# Side-chain changes in a minibinder against a Tenacibaculum PrcB family protein

The target was a protease complex subunit PrcB family protein from Tenacibaculum, possibly a single domain of it.

Target sequence: MKTMFAIFFSILLASCPNNNKENQETMINSLYKGTLSGDSLGKFEKENLVIKTEKDWKSFLKKAEVVNQMDDLIDFSKSIIVVAIDSQKNTGGFSVEISKIKEEKSKLLVTIESKGPKPTDMVTMVLTQPIHIVKIPKTKKDIVFVTE

Starting binder sequence: SPSKKEIAKAIVEILKRVEGFVKEGIIPMSKKEKRKLKKLLKRAERYYKGEPSNQELLNLLNEIAEAVKLFSREDAEKLVALREEIKRRVKAEQ

This is the structural model for those sequences.
């Protein structure tokens, strides 16, 4: 995992503040950001998912066919997975992002942001379906999605 | 739904726009790629003036997608829609 290893390697030195554990704010551990393609296109609607068990995680990975990019072990006693899936698109240049997590008294607000190309932007002629998969700390709060 | 002539005309217009972008340096292409684009445009023009089959239009659209990597978003969306429509017509003929 060169990209994750490299990012972690750079950030490791940023933990220098002697006050220790300054959380990187509402740290969102991005596991995969990209597009569904090939045989996984059309298997998903536009939807957001919360995955709380290894069983549901393995089922998701099989359906999404992204296993080769998702070799991290997930400890579901400490973590959950949140997935944002946009609608299928006729071109490249679209993305979806879980951009912000705000903790409130009874709920966890998860902000979903979508971006697309302008009509005149140069794009590839390809079917895509944007997806973002993140790991966050386990919570008993209700997870509420907000689109921006 | 668009006729084969309307589909061929749309393809001609889109490929002419791509040629314009290439001439202006907006889309990079090698000499070999420019020759391929010119051949595809000439074939689209022949289809516009002739009576192409749905399979011939599908082959043309697939070859364009392989040869031209970049389009304006509007043109890319139109080409995808045309290719999906022609796919449906070819399937219905079988």
């Amino acid at each position: 995992m060169k990209t994750m290893f490299a990012i972690f390697f750079s950030i490791l030195l940023a933990s220098c503040p002697n006050n220790n554990k300054e959380n990187q704010e509402t740290m969102i551990n991005s596991l995969y950001k990209g597009t569904l393609s090939g045989d996984s296109l059309g298997k998903f609607e536009k939807e957001n998912l919360v995955i709380k068990t290894e069983k549901d995680w393995k089922s998701f990975l099989k359906k999404a066919e992204v296993v080769n990019q998702m070799d991290d072990l997930i400890d579901f006693s400490k973590s959950i997975i949140v997935v944002a899936i946009d609608s299928q698109k006729n071109t490249g240049g679209f993305s979806v992002e879980i951009s912000k997590i705000k903790e409130e008294k009874s709920k966890l607000l998860v902000t979903i942001e979508s971006k697309g190309p302008k009509p005149t932007d140069m794009v590839t002629m390809v079917l895509t379906q944007p997806i973002h998969i993140v790991k966050i700390p386990k919570t008993k709060k209700d997870i509420v999605f907000v689109t921006e | 739904s668009p006729s084969k002539k309307e589909i061929a005309k749309a393809i001609v217009e889109i490929l002419k726009r791509v040629e314009g972008f290439v001439k202006e340096g907006i889309i990079p292409m090698s000499k070999k790629e420019k020759r391929k684009l010119k051949k595809l445009l000439k074939r689209a023009e022949r289809y516009y003036k002739g009576e192409p089959s749905n399979q011939e239009l599908l082959n043309l659209l697939n070859e364009i997608a392989e040869a031209v990597k970049l389009f304006s978003r509007e043109d890319a969306e139109k080409l995808v829609a045309l290719r999906e429509e022609i796919k449906r017509r070819v399937k219905a003929e079988q």

All structures were computed, as was every judgement of whether a change strengthened, weakened or preserved binding; nothing was measured.

## 1. R83I

With R83I, the binder was predicted to bind far less tightly than the starting design. Binder R83, in helix 4, had rested against target M125. The variant could not be placed on the target with confidence, so its contacts could not be read. Isoleucine is hydrophobic and branches at the β-carbon, and it may have suited this helical site poorly compared with a flexible, polar side chain. The change was dropped.

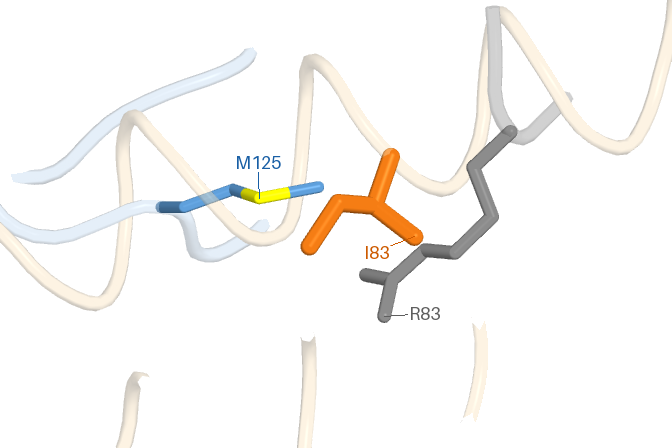
R83I near target M125, with the variant laid onto the earlier design's pose and the old side chain in gray, the new one in orange and target residues in blue. These views use one predicted model apiece and draw its polar contacts as dashes; the text follows the consensus of the predictions, so the two can differ.

## 2. F71S

Introduced into the starting design, F71S loosened predicted binding. Binder F71, in strand 1, had formed a backbone-to-backbone hydrogen bond with target V123 and laid its ring against target M125. The serine variant had no reliable modelled position on the target. Serine has the same backbone groups but little nonpolar surface, which suggested that the hydrogen bond needed support from the side chain. F71 was retained.

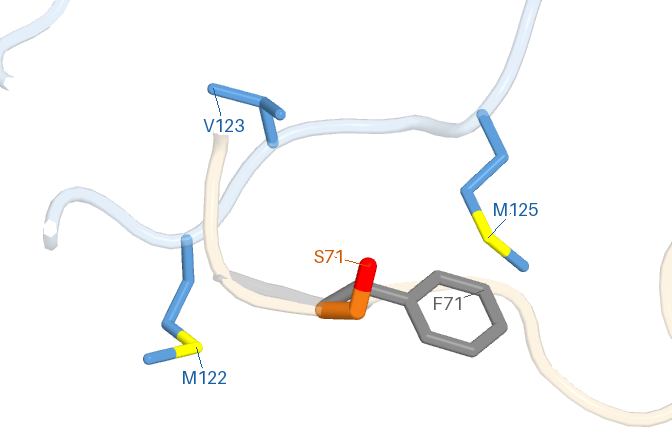
F71S with target M122, V123 and M125.

## 3. S72A

The predicted outcome for S72A, relative to the starting design, was a draw. Binder S72, also in strand 1, had only grazed the target stretch from P119 to V123. Alanine grazed M122 alone, while binder V80 gained a contact with target L127. The serine hydroxyl therefore seemed to contribute little. The change was not kept.

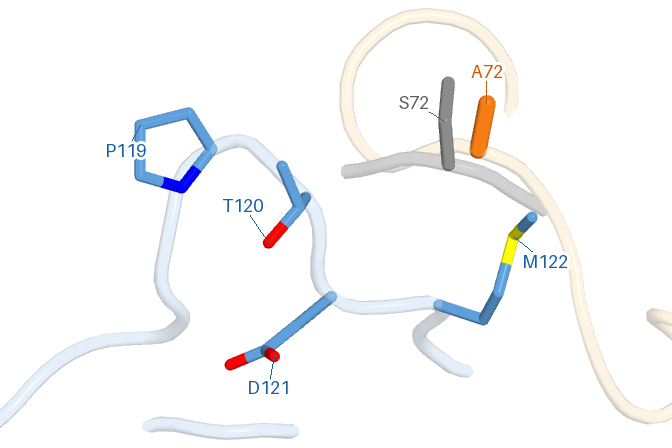
S72A with target P119, T120, D121 and M122.

## 4. V80N

V80N was classed as neutral for predicted affinity. Binder V80, in helix 4, had fitted against target N90 and M125. Asparagine instead hydrogen-bonded to the backbone of those same two residues. The new polar contacts apparently compensated for the lost nonpolar ones, without improving on them. Valine stayed.

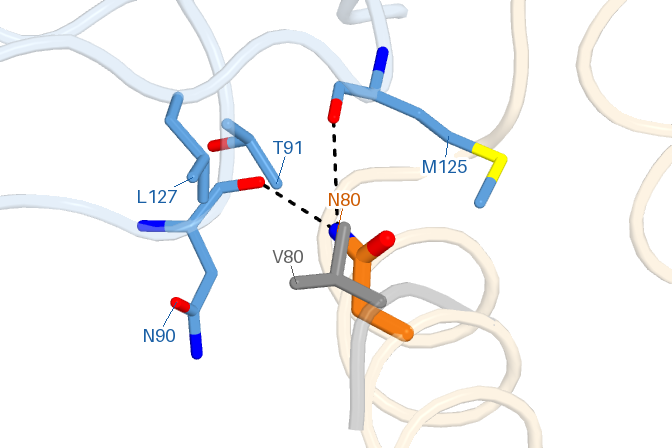
V80N with target N90, T91, M125 and L127.

## 5. K69H

When K69H was made, predicted binding held steady. Binder K69 lay in a loop just before strand 1 and only brushed target V123, T124 and M125. Histidine did the same. With so little contact, exchanging a long, charged side chain for a mostly uncharged ring probably altered little that the target could sense. The change was set aside.

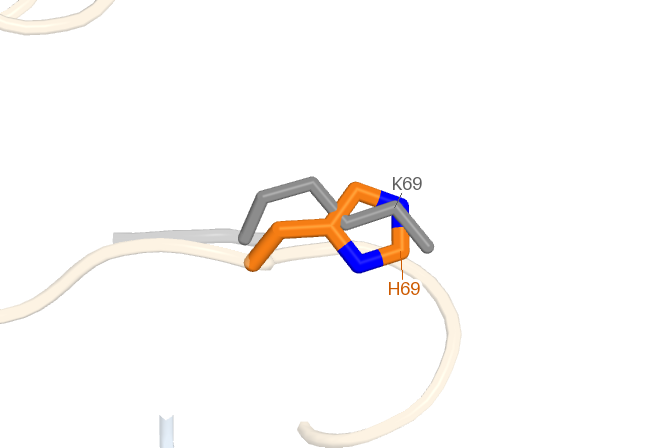
K69H, with no target residue close enough to be drawn.

## 6. R83Q

With R83Q, the binder appeared in the model to hold the target about as tightly as before. Glutamine made only slight contact with target M125, where arginine had packed against it, and binder L70 gained a contact with target T124. Neither the positive charge nor close contact at position 83 therefore seemed essential. The large predicted loss with isoleucine more likely arose from its own shape or hydrophobicity than from the removal of arginine. The starting design remained the best design so far.

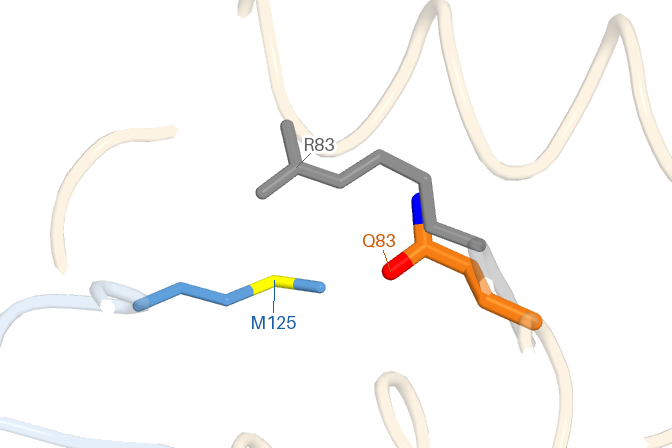
R83Q with target M125.

## 7. A67G

Built into the starting design, A67G tightened predicted binding. Binder position 67, in helix 3, made no lasting contact with the target as either alanine or glycine. The only difference noted elsewhere was that binder R73 lost its contact with target V123, so the contacts did not explain the gain. Glycine permits backbone angles that alanine disfavors and might have eased the turn toward strand 1, but this was conjecture. The A67G variant became the best design so far.

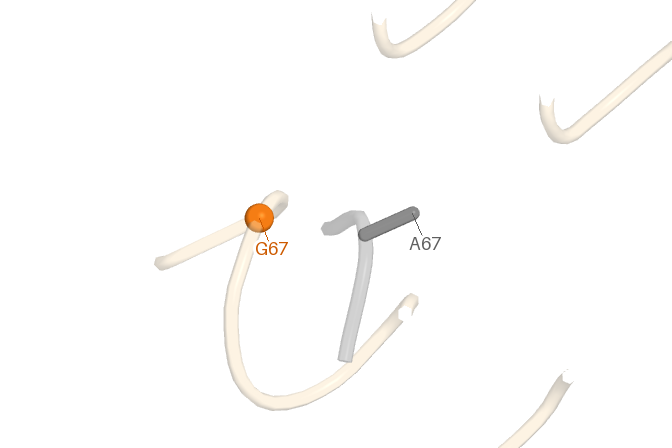
A67G, with no target residue close enough to be drawn.

## 8. F71M

The computed outcome for F71M, against the best design so far, was a loss. Methionine preserved both the backbone hydrogen bond to target V123 and the contact with target M125. Nearby, binder S72 gained a contact with target T120, and binder R73 gained one with target K118 and a backbone hydrogen bond with target P119. Binder L70, however, lost contact with target M122.

The added contacts thus brought no net benefit. A flexible methionine may have supported the strand less well than a flat, rigid ring. F71 was again retained.

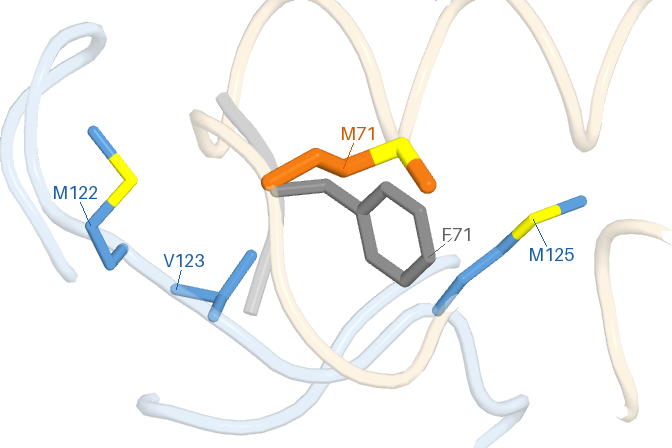
F71M with target M122, V123 and M125.

## 9. S72T

S72T was classed as enhancing predicted affinity. In the best design so far, binder S72 had merely skimmed target M122 and V123, whereas threonine settled against target T120. Binder R73 and E74 each gained a backbone hydrogen bond with target P119, and R73 recovered its contact with target V123. In exchange, binder A65 lost contact with target M125 and binder L70 with target M122.

Threonine adds a methyl group to serine, and its β-branching favors an extended backbone. Both features could have helped seat the strand against the target loop, and alanine, which had been neutral here, offered neither the reach nor the branching. The change was carried forward, making A67G/S72T the best design so far.

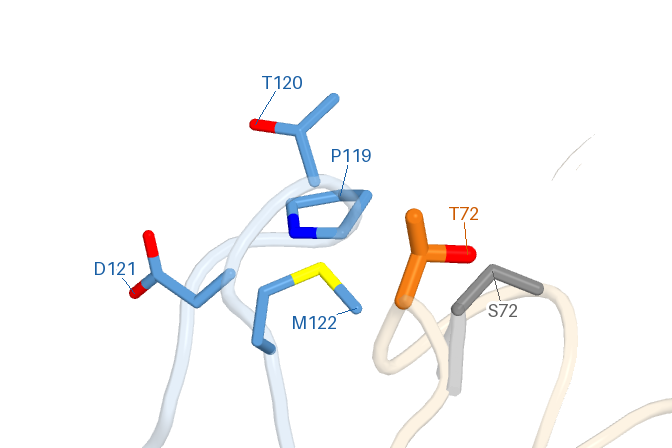
S72T with target P119, T120, D121 and M122.

## 10. F71V

When F71V was made in the best design so far, predicted binding fell. Valine kept the backbone hydrogen bond to target V123 and still touched target M125. Binder K69 gained a backbone hydrogen bond with M125, but binder V80 lost its contact with that residue.

Valine is well suited to strands, so strand preference alone was evidently insufficient. Taken with serine and methionine, the result suggested that position 71 benefited from a broad aromatic surface beside target M125. The change was dropped.

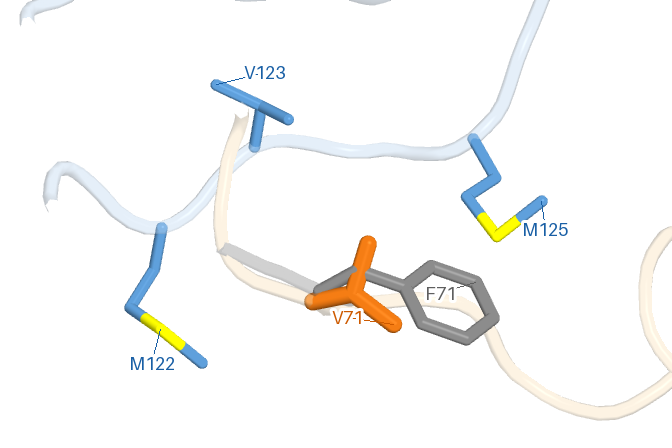
F71V with target M122, V123 and M125, the old binder laid onto the new pose.

## 11. R73Y

With R73Y, the binder was predicted to bind far more tightly than the best design so far. Binder R73, at the start of helix 4, had lain against target P117, K118, P119 and V123 and donated a hydrogen bond to the backbone of P117. Its own backbone had bonded to those of target P119 and D121. Tyrosine gave up the hydrogen bond to P117, kept the other interactions, and added contacts with target T91 and F94.

The ring thus reached a second part of the target's loop surface. Aromatic rings pair well with proline and phenylalanine, and tyrosine probably filled this largely nonpolar site better than arginine. Removing a positive charge beside target K118 may also have helped. A67G/S72T/R73Y became the best design so far.

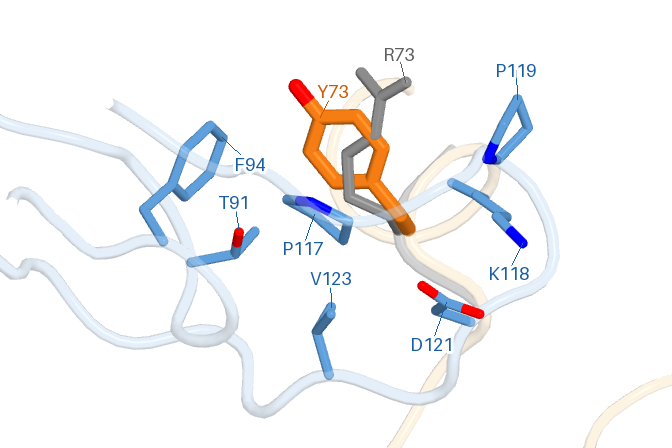
R73Y with target T91, F94, P117, K118, P119, D121 and V123.

## 12. K69N

Added to the best design so far, K69N preserved predicted binding. Like lysine, asparagine in this binder loop made only glancing contact with target V123, T124 and M125. Shortening the side chain and removing its charge had no evident cost or benefit, and the change was not kept.

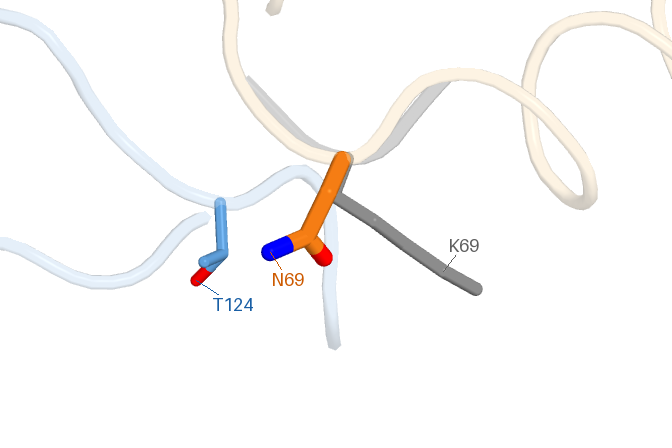
K69N with target T124.

## 13. K69R

The modelled outcome for K69R, against the best design so far, was a tie. Arginine retained the positive charge and offered more hydrogen-bond donors, yet it too only brushed target V123, T124 and M125. The extra donors apparently found no partner on the target. Lysine stayed.

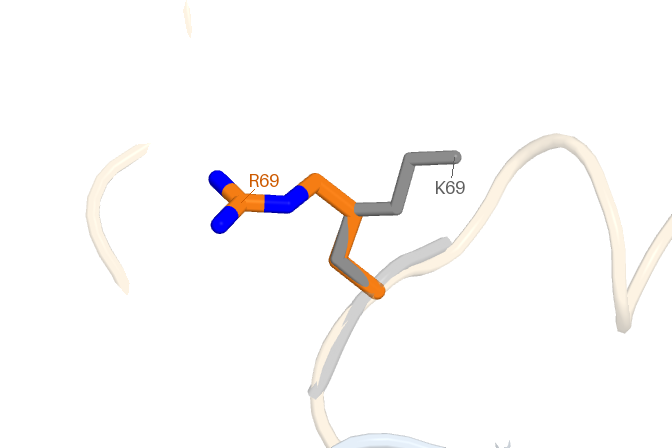
K69R, with no target residue close enough to be drawn.

## 14. F21Y

F21Y was classed as neutral for predicted affinity. Binder F21, in helix 1, had leaned on target M122, and tyrosine did likewise. The shared ring presumably supplied the useful surface, while the added hydroxyl made no new bond to the target. The change was not adopted.

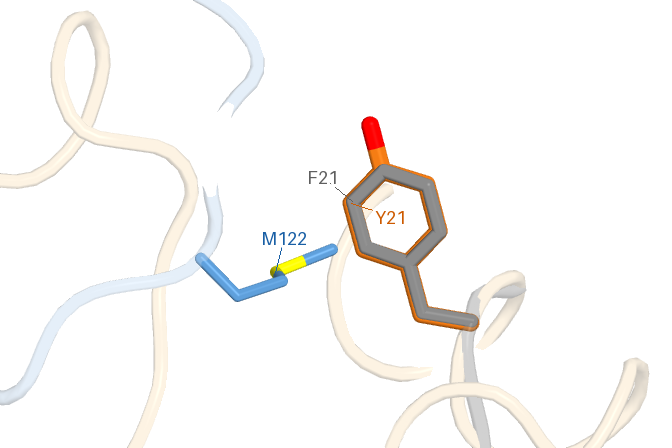
F21Y with target M122.

## 15. I27F

When I27F was made, predicted binding dropped below that of the best design so far. Binder I27, in the loop after helix 1, had touched target M122, and phenylalanine still did, so the contacts gave no clear reason for the loss. Binder F21 and I26 also met this methionine, and a larger, rigid ring may have fitted awkwardly among them. I27 was retained.

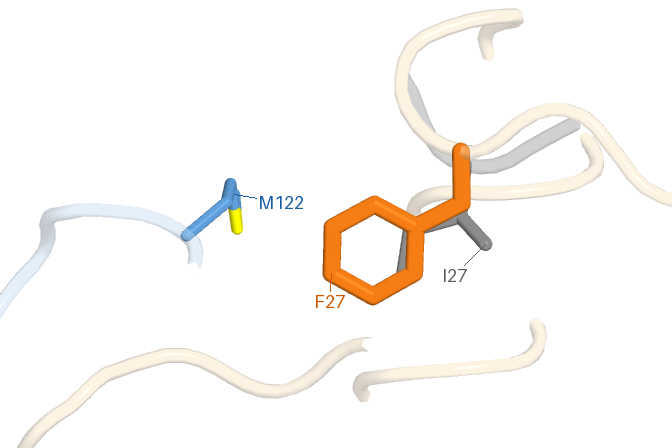
I27F with target M122.

## 16. K38R

With K38R, the binder was expected to bind about as tightly as the best design so far. Binder position 38, in helix 2, had no persistent contact with the target in either form. The result was consistent with a charge-conserving exchange away from the interface, and the change was set aside.

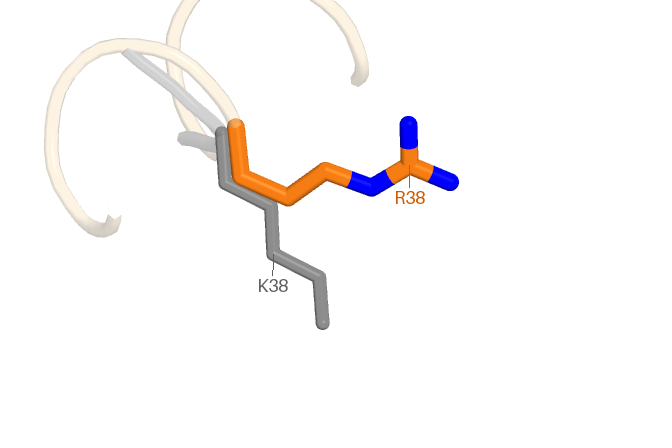
K38R, with no target residue close enough to be drawn.

## 17. K69Q

Placed in the best design so far, K69Q left predicted binding about the same. Glutamine grazed target V123, T124 and M125 as lysine had, and neighboring binder L70 lost its contact with target T124 at no apparent cost. Like histidine, asparagine and arginine, it suggested that this side chain contributed little. The change was not kept.

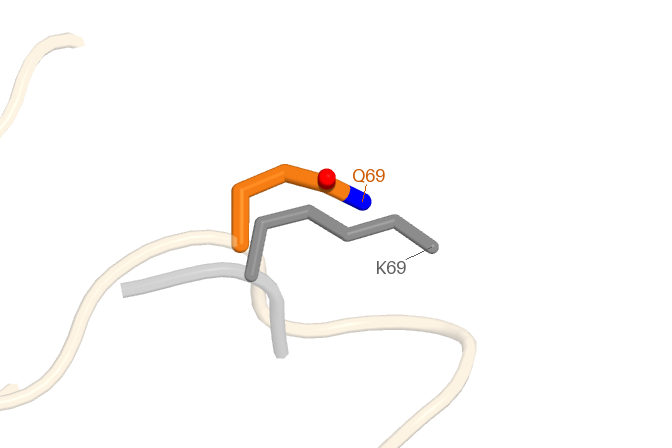
K69Q, with no target residue close enough to be drawn.

## The resulting design

The best design overall carried A67G/S72T/R73Y. It was predicted to bind far better than the starting design, and its interface was modelled with confidence.

Final binder sequence: SPSKKEIAKAIVEILKRVEGFVKEGIIPMSKKEKRKLKKLLKRAERYYKGEPSNQELLNLLNEIAEGVKLFTYEDAEKLVALREEIKRRVKAEQ

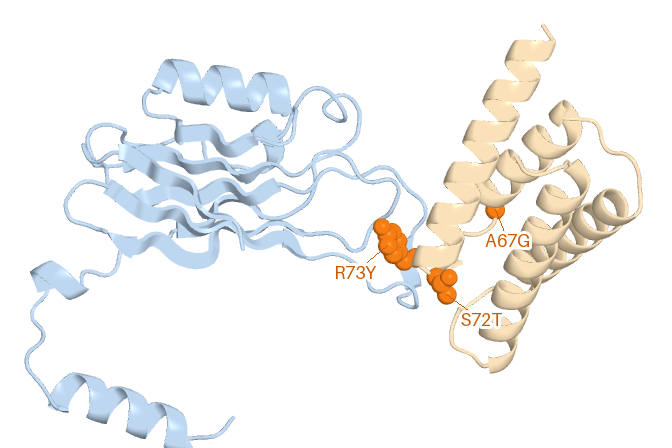
The whole final complex, with the target in pale blue, the binder in pale orange and the side chains that differ from the start as orange spheres.

## What the predictions favored against this target

The predictions favored a binder that followed the target from P117 to M125, with backbone hydrogen bonds from binder F71 to target V123 and from binder Y73 and E74 to the target's P119–D121 loop. Along this stretch, position 71 did best with phenylalanine against target M125, and position 72 with a small, β-branched threonine against target T120 and M122. The largest predicted gain came from tyrosine at position 73, which spanned target T91, F94, P117, K118, P119 and V123.

Nonpolar side chains covered the two target methionines in the final model. Binder F21, I26 and I27 met M122, while binder A76, L79 and V80 joined F71 around M125. Binder E77 added a hydrogen bond to target N90. Position 21 tolerated tyrosine, position 80 tolerated a hydrogen-bonding asparagine, and position 69 accepted every polar residue tried. Glycine was favored at position 67 for reasons the contacts did not reveal.

The changes to avoid, according to the predictions, were serine, methionine or valine in place of binder F71, phenylalanine at position 27 and, above all, isoleucine at position 83, where flexible, polar arginine or glutamine was preferred.